A site made largely of loops poses an awkward chemical problem: a binder must cover small, scattered nonpolar surfaces while satisfying the backbone groups and charged side chains between them. The site considered here belongs to a type II secretion system protein GspG C-terminal domain-containing protein from unclassified Elusimicrobiota, and the binder is a nanobody (VHH). All structures and binding outcomes described are predictions, with no experimental measurement behind them.

Target sequence: MKRKFAFAAAAAALVLAAAWLTDFSSGMDPQEAIRKLSGLRMSLALYAMEGKTPPAAFADVIGAGKLEEAPTLKLPWHLRSARVRDVPSRAVTDTGGWAYVNAPADPDFGQVFIDCSHRDPKGRFWSEF

Starting nanobody: QWQLVESGGGLVQAGGSLRLSCTASGFTFSDYATGWYRQTAGNEREWVAFINRDGWFVYADSVKGRFTISRDNAKNTVYLQMNSLKPEDTAVYYCAASRRVGPGTGDVEEYWGQGTPVTVSS

Backbone model:
Amino acid sequence: MKRKFAFAAAAAALVLAAAWLTDFSSGMDPQEAIRKLSGLRMSLALYAMEGKTPPAAFADVIGAGKLEEAPTLKLPWHLRSARVRDVPSRAVTDTGGWAYVNAPADPDFGQVFIDCSHRDPKGRFWSEF
Amino acid sequence: QWQLVESGGGLVQAGGSLRLSCTASGFTFSDYATGWYRQTAGNEREWVAFINRDGWFVYADSVKGRFTISRDNAKNTVYLQMNSLKPEDTAVYYCAASRRVGPGTGDVEEYWGQGTPVTVSS
């Protein structure tokens, strides 16, 4: 009886570990990520229309009431994240969250992007949506 | 063969105005962020004003309210209207165009003009 319980517990642990690895390695539906990204870009556009310039920090969009909160991402090989980092360029650093380019002279100033180095199931870079 | 050509620089008294122009050839200007840098003798170039592909613009604090950047994509030209000029605005003004090169790196492709000198006398 103890060997059957020990064997059943080990098998259950292997199933749970495989399920965890499958979830960790997989990403969300790309169309869901695109909808979330489009929403962030709309909030930035609303902010910029009032001030005629993009925000100096992404948090200013929330402070101005153009966005309640950043939506959650689930990207391959990342935990879920709603973090938005202010960054000096559109360089991918693979944090699994959002990034906002806040350097005024950078050609991508005012852009938000998905900071993930991986590809979606169709082979597209998440960072180039 | 690409080229950026600046014009409109010169000598002006303090409080005066100048309008700089920069015309691009050999590439599609509308695909680039464009703007102006300036440089005084013995110093590094500093950015002055930029307009990105989407028409958003940004100014250095030292020129806000006095300078206005604009772009005419049909003419492949960017302008810098400089009003209320001060002696400290004296510099060589450079036109620049830039875009990100490929995904992932943050590296930029940049084109530069030869510069147009602006002197503001007191």

Numbering is sequential along each chain and follows no antibody scheme. In the starting model, the target loop from Pro104 to Phe109 meets nanobody Ala33 in CDR1, Trp47 in the framework, Phe50, Asn52 and Val58 in CDR2, and Ser98, Arg100 and Val108 in CDR3. CDR2 also reaches the target stretch from Ala48 to Pro54, while CDR3 extends to target Arg90, Val92, Phe125 and Glu128.

The first design combines Phe50Tyr and Asn52Pro in CDR2 and is predicted to impair binding relative to the start. Originally, Phe50 rests against target Ala105 and Asn52 hydrogen-bonds to the backbone of target Phe109. The variant cannot be placed reliably. Proline has no side-chain amide to make that bond, a plausible cause, although the tyrosine may contribute. Neither replacement is kept.

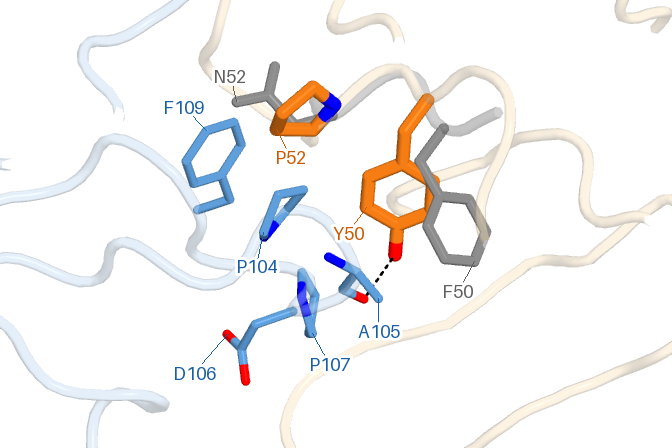
Phe50Tyr and Asn52Pro beside target Ala105, Pro107 and Phe109, with old side chains in gray, new ones in orange and target residues in blue. Throughout, dashed lines are the polar contacts of just the one model drawn; the discussion ignores those that don't recur across predictions.

Phe57Leu, alone in CDR2, comes out ahead of the starting nanobody in the prediction. The phenylalanine lies against target Lys52 and makes a backbone hydrogen bond to target Thr53, whereas leucine only grazes both. However, nanobody Trp56 now meets target Lys52, and nanobody Arg53 meets target Pro107, suggesting that the smaller side chain lets its neighbours settle closer. This becomes the best design so far.

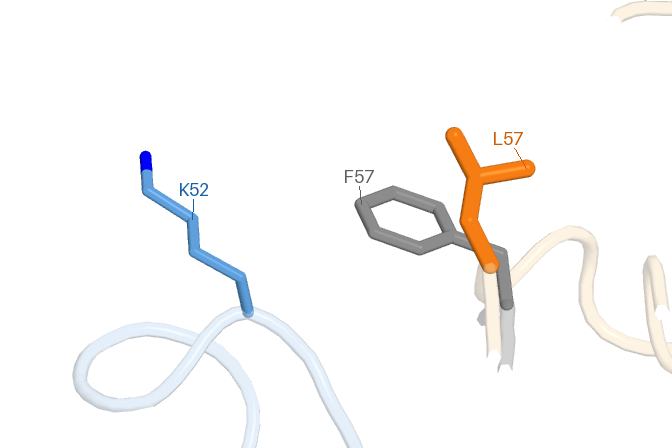
Phe57Leu beside target Lys52.

On this background, Asn52Met is predicted to weaken binding greatly and is discarded. Where asparagine bonds to the backbone of target Phe109, methionine yields no dependable model of the complex. This single replacement isolates position 52, which appears to need a short polar side chain that a longer, nonpolar thioether cannot imitate.

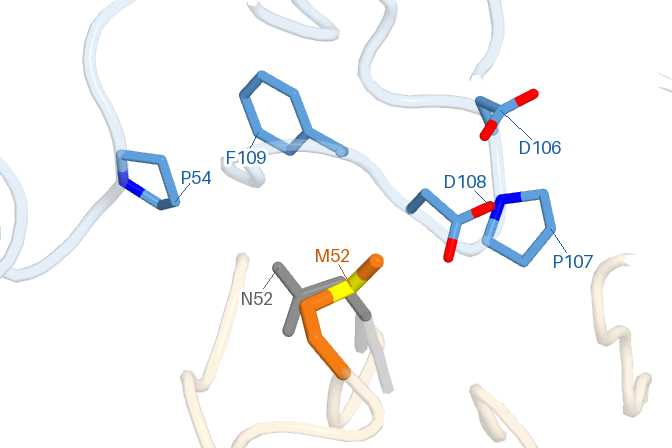
Asn52Met with target Pro54 and Asp106 to Phe109.

The CDR3 pair Gly104Phe and Glu110Arg is predicted to boost binding. Phe104 preserves the main-chain hydrogen bond with target Val92 and adds packing against that residue and target Phe125. Arg110 bonds to the backbone of target Ala105, where glutamate has no stable contact. Nanobody Leu57 gains a backbone bond to target Thr53, while nanobody Arg100 and Pro103 lose their contacts with target Glu128. Either replacement could supply the benefit, and both are carried forward.

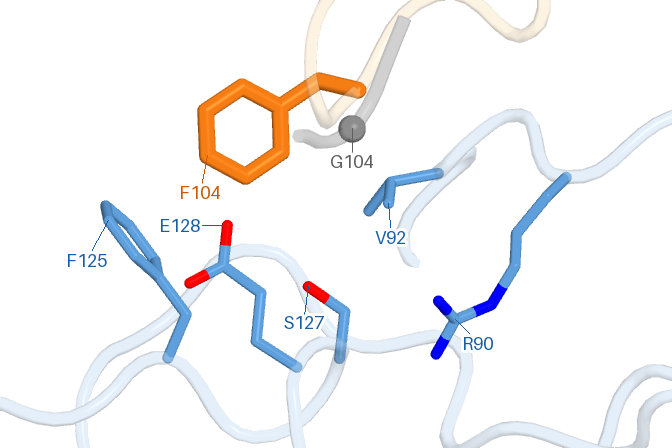
Gly104Phe among target Arg90, Val92, Phe125 and Glu128.

A design joining Arg53Phe and Asp54Leu in CDR2 with the reversion Phe104Gly is superior by the score and becomes the best design so far. Two charged residues that scarcely reach the target give way to nonpolar ones that engage it. Phe53 lies on target Pro107 and Asp108, with a main-chain hydrogen bond to the proline, and Leu54 covers target Gly110 and Gln111. Nanobody Asn52 gains packing on target Pro107, and nanobody Pro103 returns to target Glu128.

Gly104 gives up the ring's packing but keeps the bond to target Val92. The hydrogen bonds from nanobody Leu57 and Arg110 disappear, as does the packing of Arg100 on target Arg90. The surface newly buried by CDR2 plausibly outweighs these losses, though the three replacements cannot be separated.

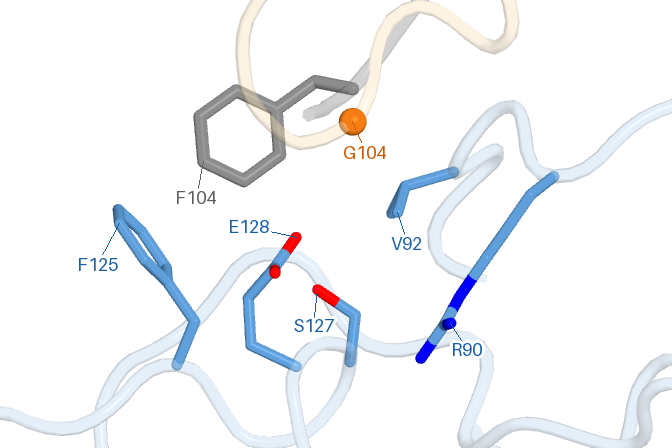
Phe104Gly among target Arg90, Val92, Phe125 and Glu128.

Introducing Trp56Glu in CDR2 with Arg100Glu and Gly106Asp in CDR3 is predicted to diminish binding sharply. Beforehand, Trp56 spans target Ala48, Met49 and Pro54, Arg100 forms a salt bridge with target Asp108, and Gly106 skims target Ser89 to Ala91 and Asp106. No reliable arrangement emerges afterwards. Glutamate probably suits the nonpolar patch poorly, and the added acids may repel the target's aspartates. None is retained.

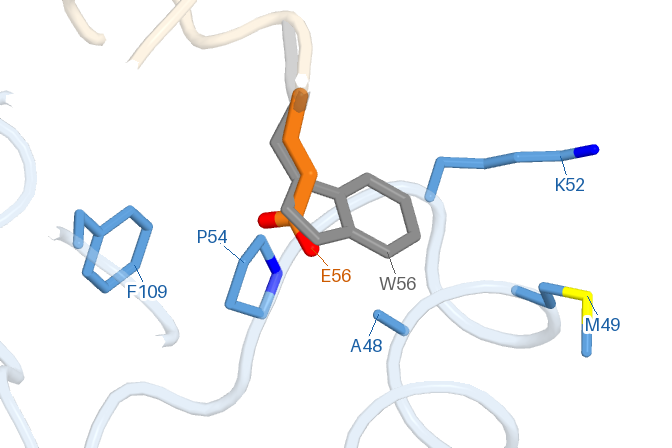
Trp56Glu laid onto the earlier design's pose, near target Ala48, Met49, Lys52 and Pro54.

With Asn52Ala and Gly106Asn, the nanobody comes out far behind the best design so far, and its position on the target is uncertain. Alanine cannot reproduce the side-chain bond from Asn52 to the backbone of target Phe109, and it offers less surface to target Pro107. Asparagine at 106 might also crowd the target loop that glycine only brushes.

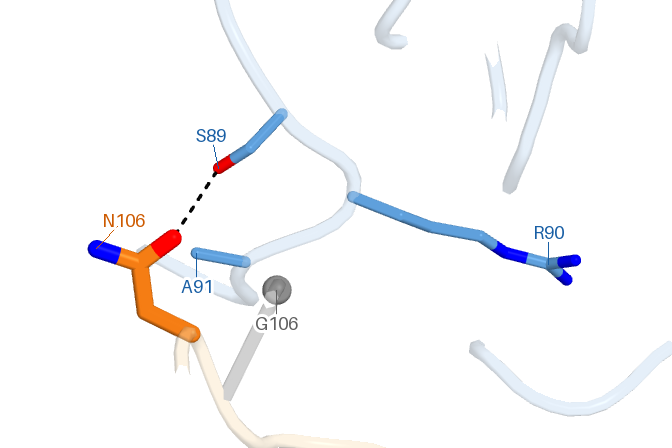
Gly106Asn beside target Ser89, Arg90 and Ala91.

Phe53Trp, Leu54Lys and Arg110Tyr together are far inferior by the score and are set aside. Without a trustworthy model, the explanation rests on the earlier contacts. An indole may be too large where Phe53 meets target Pro107 and Asp108, and lysine brings a charge where Leu54 covers target Gly110 and Gln111. Arg110 only grazes target Pro107, so its contacts say little about the tyrosine.

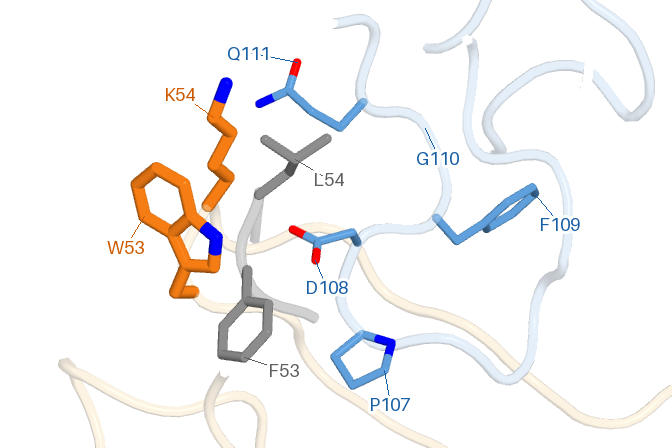
Phe53Trp and Leu54Lys laid onto the earlier design's pose, along target Pro107 to Gln111.

The combination of Phe53Arg, Leu54Gly and, in CDR3, Pro103Arg is predicted to impair binding severely and is not kept. Arg53 makes a salt bridge with target Asp108 but lacks the phenylalanine's packing and main-chain bond. Gly54 makes no lasting contact, and nanobody Asn52 loses its packing on target Pro107.

CDR3 meanwhile gains contacts. Where proline touches target Glu128, Arg103 adds a salt bridge to it, packing on target Val92 and Phe125, and a main-chain bond with that valine. Nanobody Arg100 also settles against target Arg90. These gains apparently cannot repay the loss of close fit in CDR2.

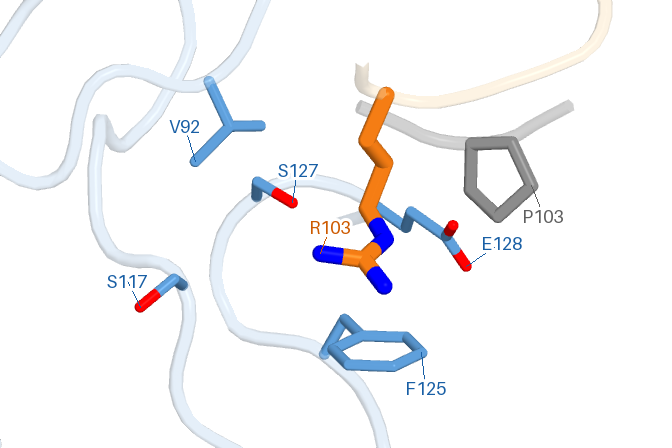
Pro103Arg among target Val92, Phe125 and Glu128.

A design bearing Asn52Asp, Phe53His and Pro103Ala falls far behind in the prediction, leaving the best design so far unchanged. Its contacts cannot be assigned with confidence. Aspartate resembles asparagine in shape, but its charged side chain cannot donate a hydrogen bond, which may matter at the backbone of target Phe109. Histidine offers target Pro107 a more polar ring, and alanine offers target Glu128 less surface than proline does.

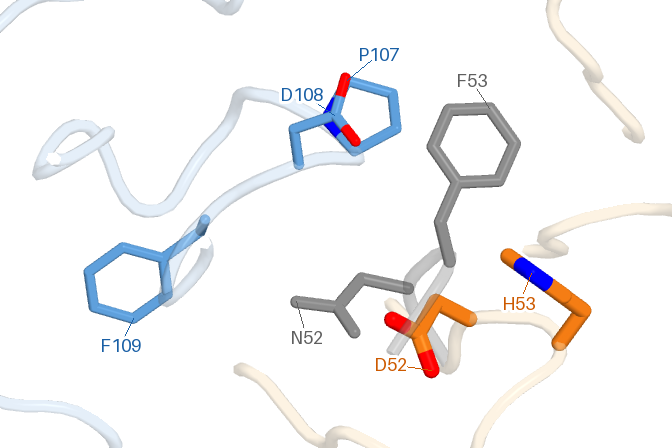
Phe53His and Asn52Asp laid onto the earlier design's pose, beside target Pro107, Asp108 and Phe109.

Asn52Leu, accompanied by Pro103Asn and Gly106Ala, is predicted to weaken binding substantially and is dropped. No dependable complex results. Leucine is close to asparagine in size but has no polar group for the backbone of target Phe109, consistent with a need for hydrogen bonding there. The other replacements, at a proline resting on target Glu128 and a glycine skimming target Ser89 to Ala91, may share responsibility.

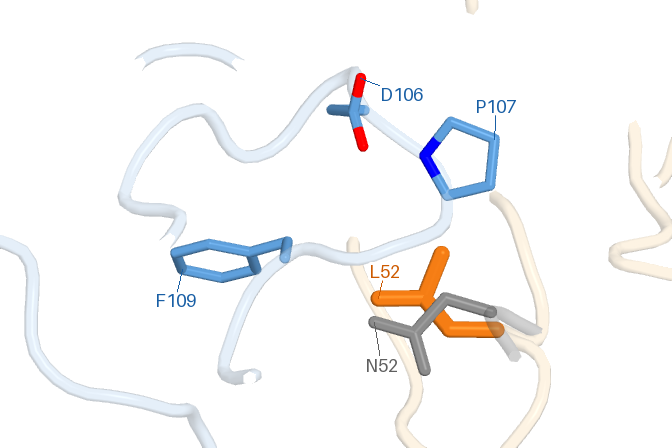
Asn52Leu laid onto the earlier design's pose, near target Asp106, Pro107 and Phe109.

Combining Asn52Met and Val58Leu in CDR2 with Arg100Trp gives a design far inferior by the score, which is not carried forward. Its placement is unresolved, and Asn52Met, already damaging alone, could suffice to explain the result. In addition, tryptophan cannot form the salt bridge from Arg100 to target Asp108, and leucine may overfill the space that Val58 occupies against target Pro104 and Phe109.

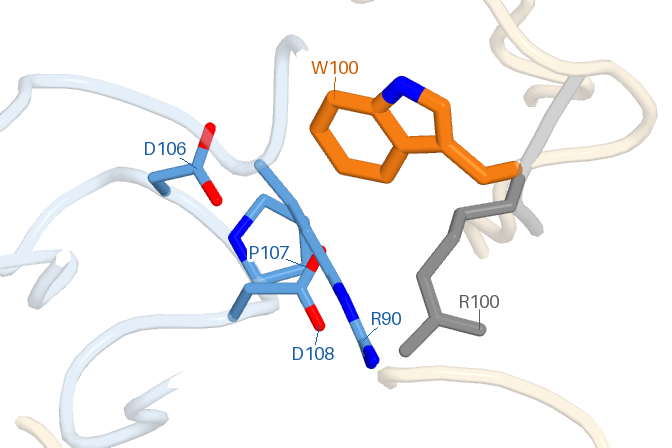
Arg100Trp laid onto the earlier design's pose, near target Arg90 and Asp106 to Asp108.

Leu54Arg, Trp56Met and Pro103Tyr are jointly predicted to diminish binding greatly, so the best design so far stands. All three original residues provide packing: Leu54 on target Gly110 and Gln111, Trp56 on target Ala48, Met49 and Pro54, and Pro103 on target Glu128. The variant has no reliable pose. A flexible methionine may be a poor substitute for the broad indole, but the cost cannot be assigned to one position.

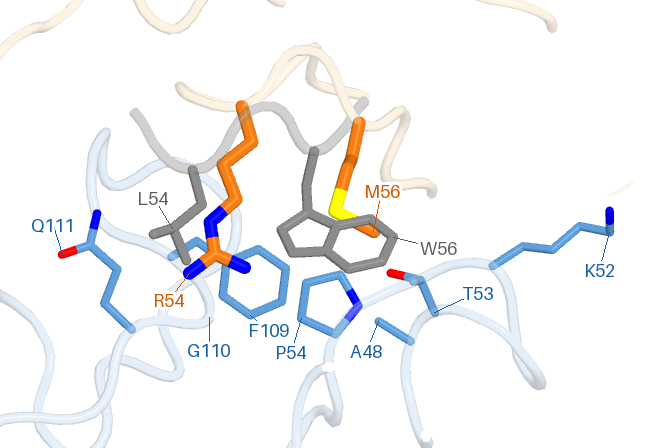
Trp56Met and Leu54Arg with target Ala48, Lys52, Pro54, Gly110 and Gln111.

Phe50Thr in CDR2, together with Thr105Ser and Val108Tyr in CDR3, is predicted to strengthen binding, and all three are adopted. Valine touches only target Pro107, whereas Tyr108 lies against target Asp106 and Pro107 and hydrogen-bonds to target Asp106 and Asp108. A ring tipped with a hydroxyl is well suited to a proline flanked by acids. Thr50 gives up the contact with target Ala105, and Ser105, like threonine, only brushes target Ala91. The contacts thus point to the tyrosine, although no design isolates it.

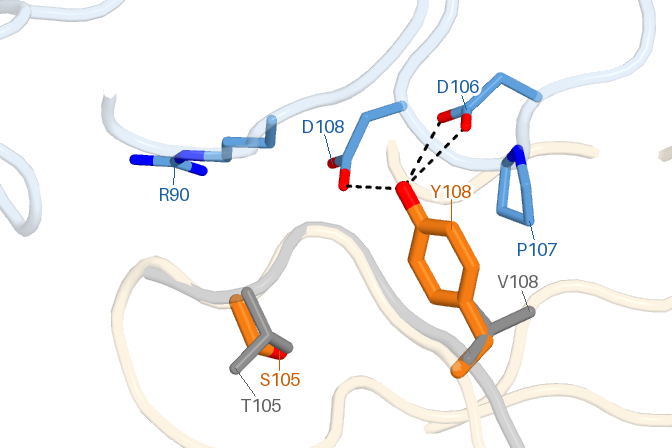
Val108Tyr and Thr105Ser with target Arg90, Asp106, Pro107 and Asp108.

Against this new background, Phe53Arg, Trp56Phe and Arg100Ser come out far behind in the prediction and are rejected. Here Arg53 keeps the main-chain bond and packing with target Pro107 and forms a salt bridge with target Asp108, which Ser100 no longer reaches. Phe56 retains target Ala48 and Pro54 but loses target Met49 and Lys52. On target Pro107, nanobody Ser98 gains packing as Asn52 loses it. The result suggests that a relocated salt bridge and a smaller ring do not match the earlier arrangement.

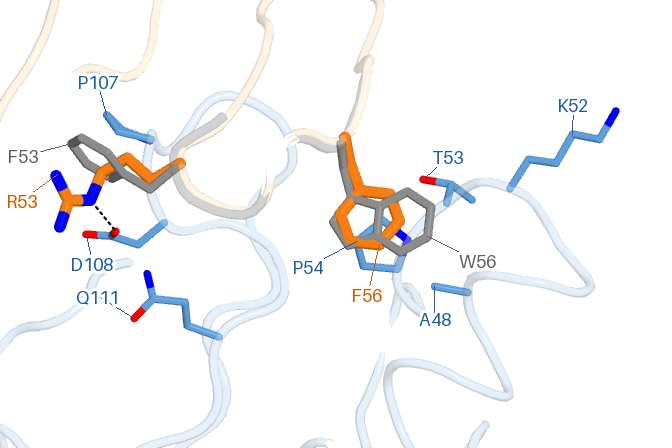
Trp56Phe and Phe53Arg with target Ala48, Lys52, Pro54, Pro107 and Asp108.

Within CDR3, Arg100Lys, Gly106Tyr and Tyr108Gln are predicted to impair binding and are not retained. Lys100 conserves the charge but not the salt bridge to target Asp108, and Gln108 keeps none of the tyrosine's contacts with target Asp106 to Asp108. Tyr106 gains packing on target Arg90, yet nanobody Gly104 loses its main-chain bond with target Val92, perhaps because the added bulk shifts the loop.

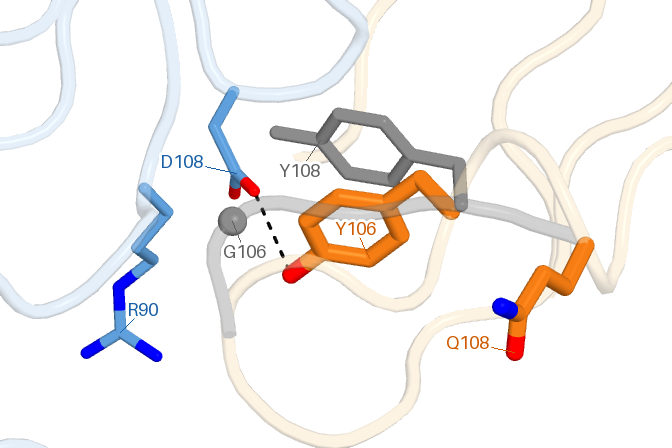
Gly106Tyr and Tyr108Gln near target Arg90 and Asp108, with the old binder laid onto the new pose.

The best design overall carries Phe50Thr, Arg53Phe, Asp54Leu, Phe57Leu, Thr105Ser, Val108Tyr and Glu110Arg. It comes out far ahead of the start in the prediction, and its interface is modelled with confidence.

Final sequence: QWQLVESGGGLVQAGGSLRLSCTASGFTFSDYATGWYRQTAGNEREWVATINFLGWLVYADSVKGRFTISRDNAKNTVYLQMNSLKPEDTAVYYCAASRRVGPGSGDYERYWGQGTPVTVSS

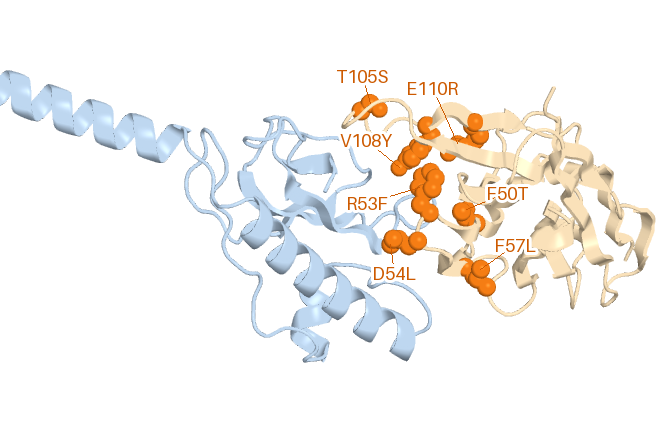
The whole final complex, with the target in pale blue, the nanobody in pale orange and side chains that differ from the start as orange spheres.

The predictions favor a binder that surrounds the target loop from Pro104 to Phe109 with both packing and hydrogen bonds. The clearest preference is for asparagine at nanobody position 52, bonded to the target backbone. Nanobody Ala33, Trp47 and Val58 supply nonpolar contact. On the evidence of combined replacements, the loop also suits phenylalanine at nanobody position 53, tyrosine at 108 and an arginine at 100 that reaches target Asp108. Around this core, the models favor nanobody Leu54 over target Gly110 and Gln111, the broad ring of Trp56 over target Ala48, Met49, Lys52 and Pro54, and a Pro103–Gly104 segment that meets target Phe125 and Glu128 and pairs with the backbone of target Val92.

The same predictions argue against replacing nanobody Asn52 and, less directly, against shrinking Trp56, exchanging Arg100, enlarging Gly106 or placing charges at positions 53 and 54. They favor keeping close packing and backbone hydrogen bonds over trading them for additional salt bridges.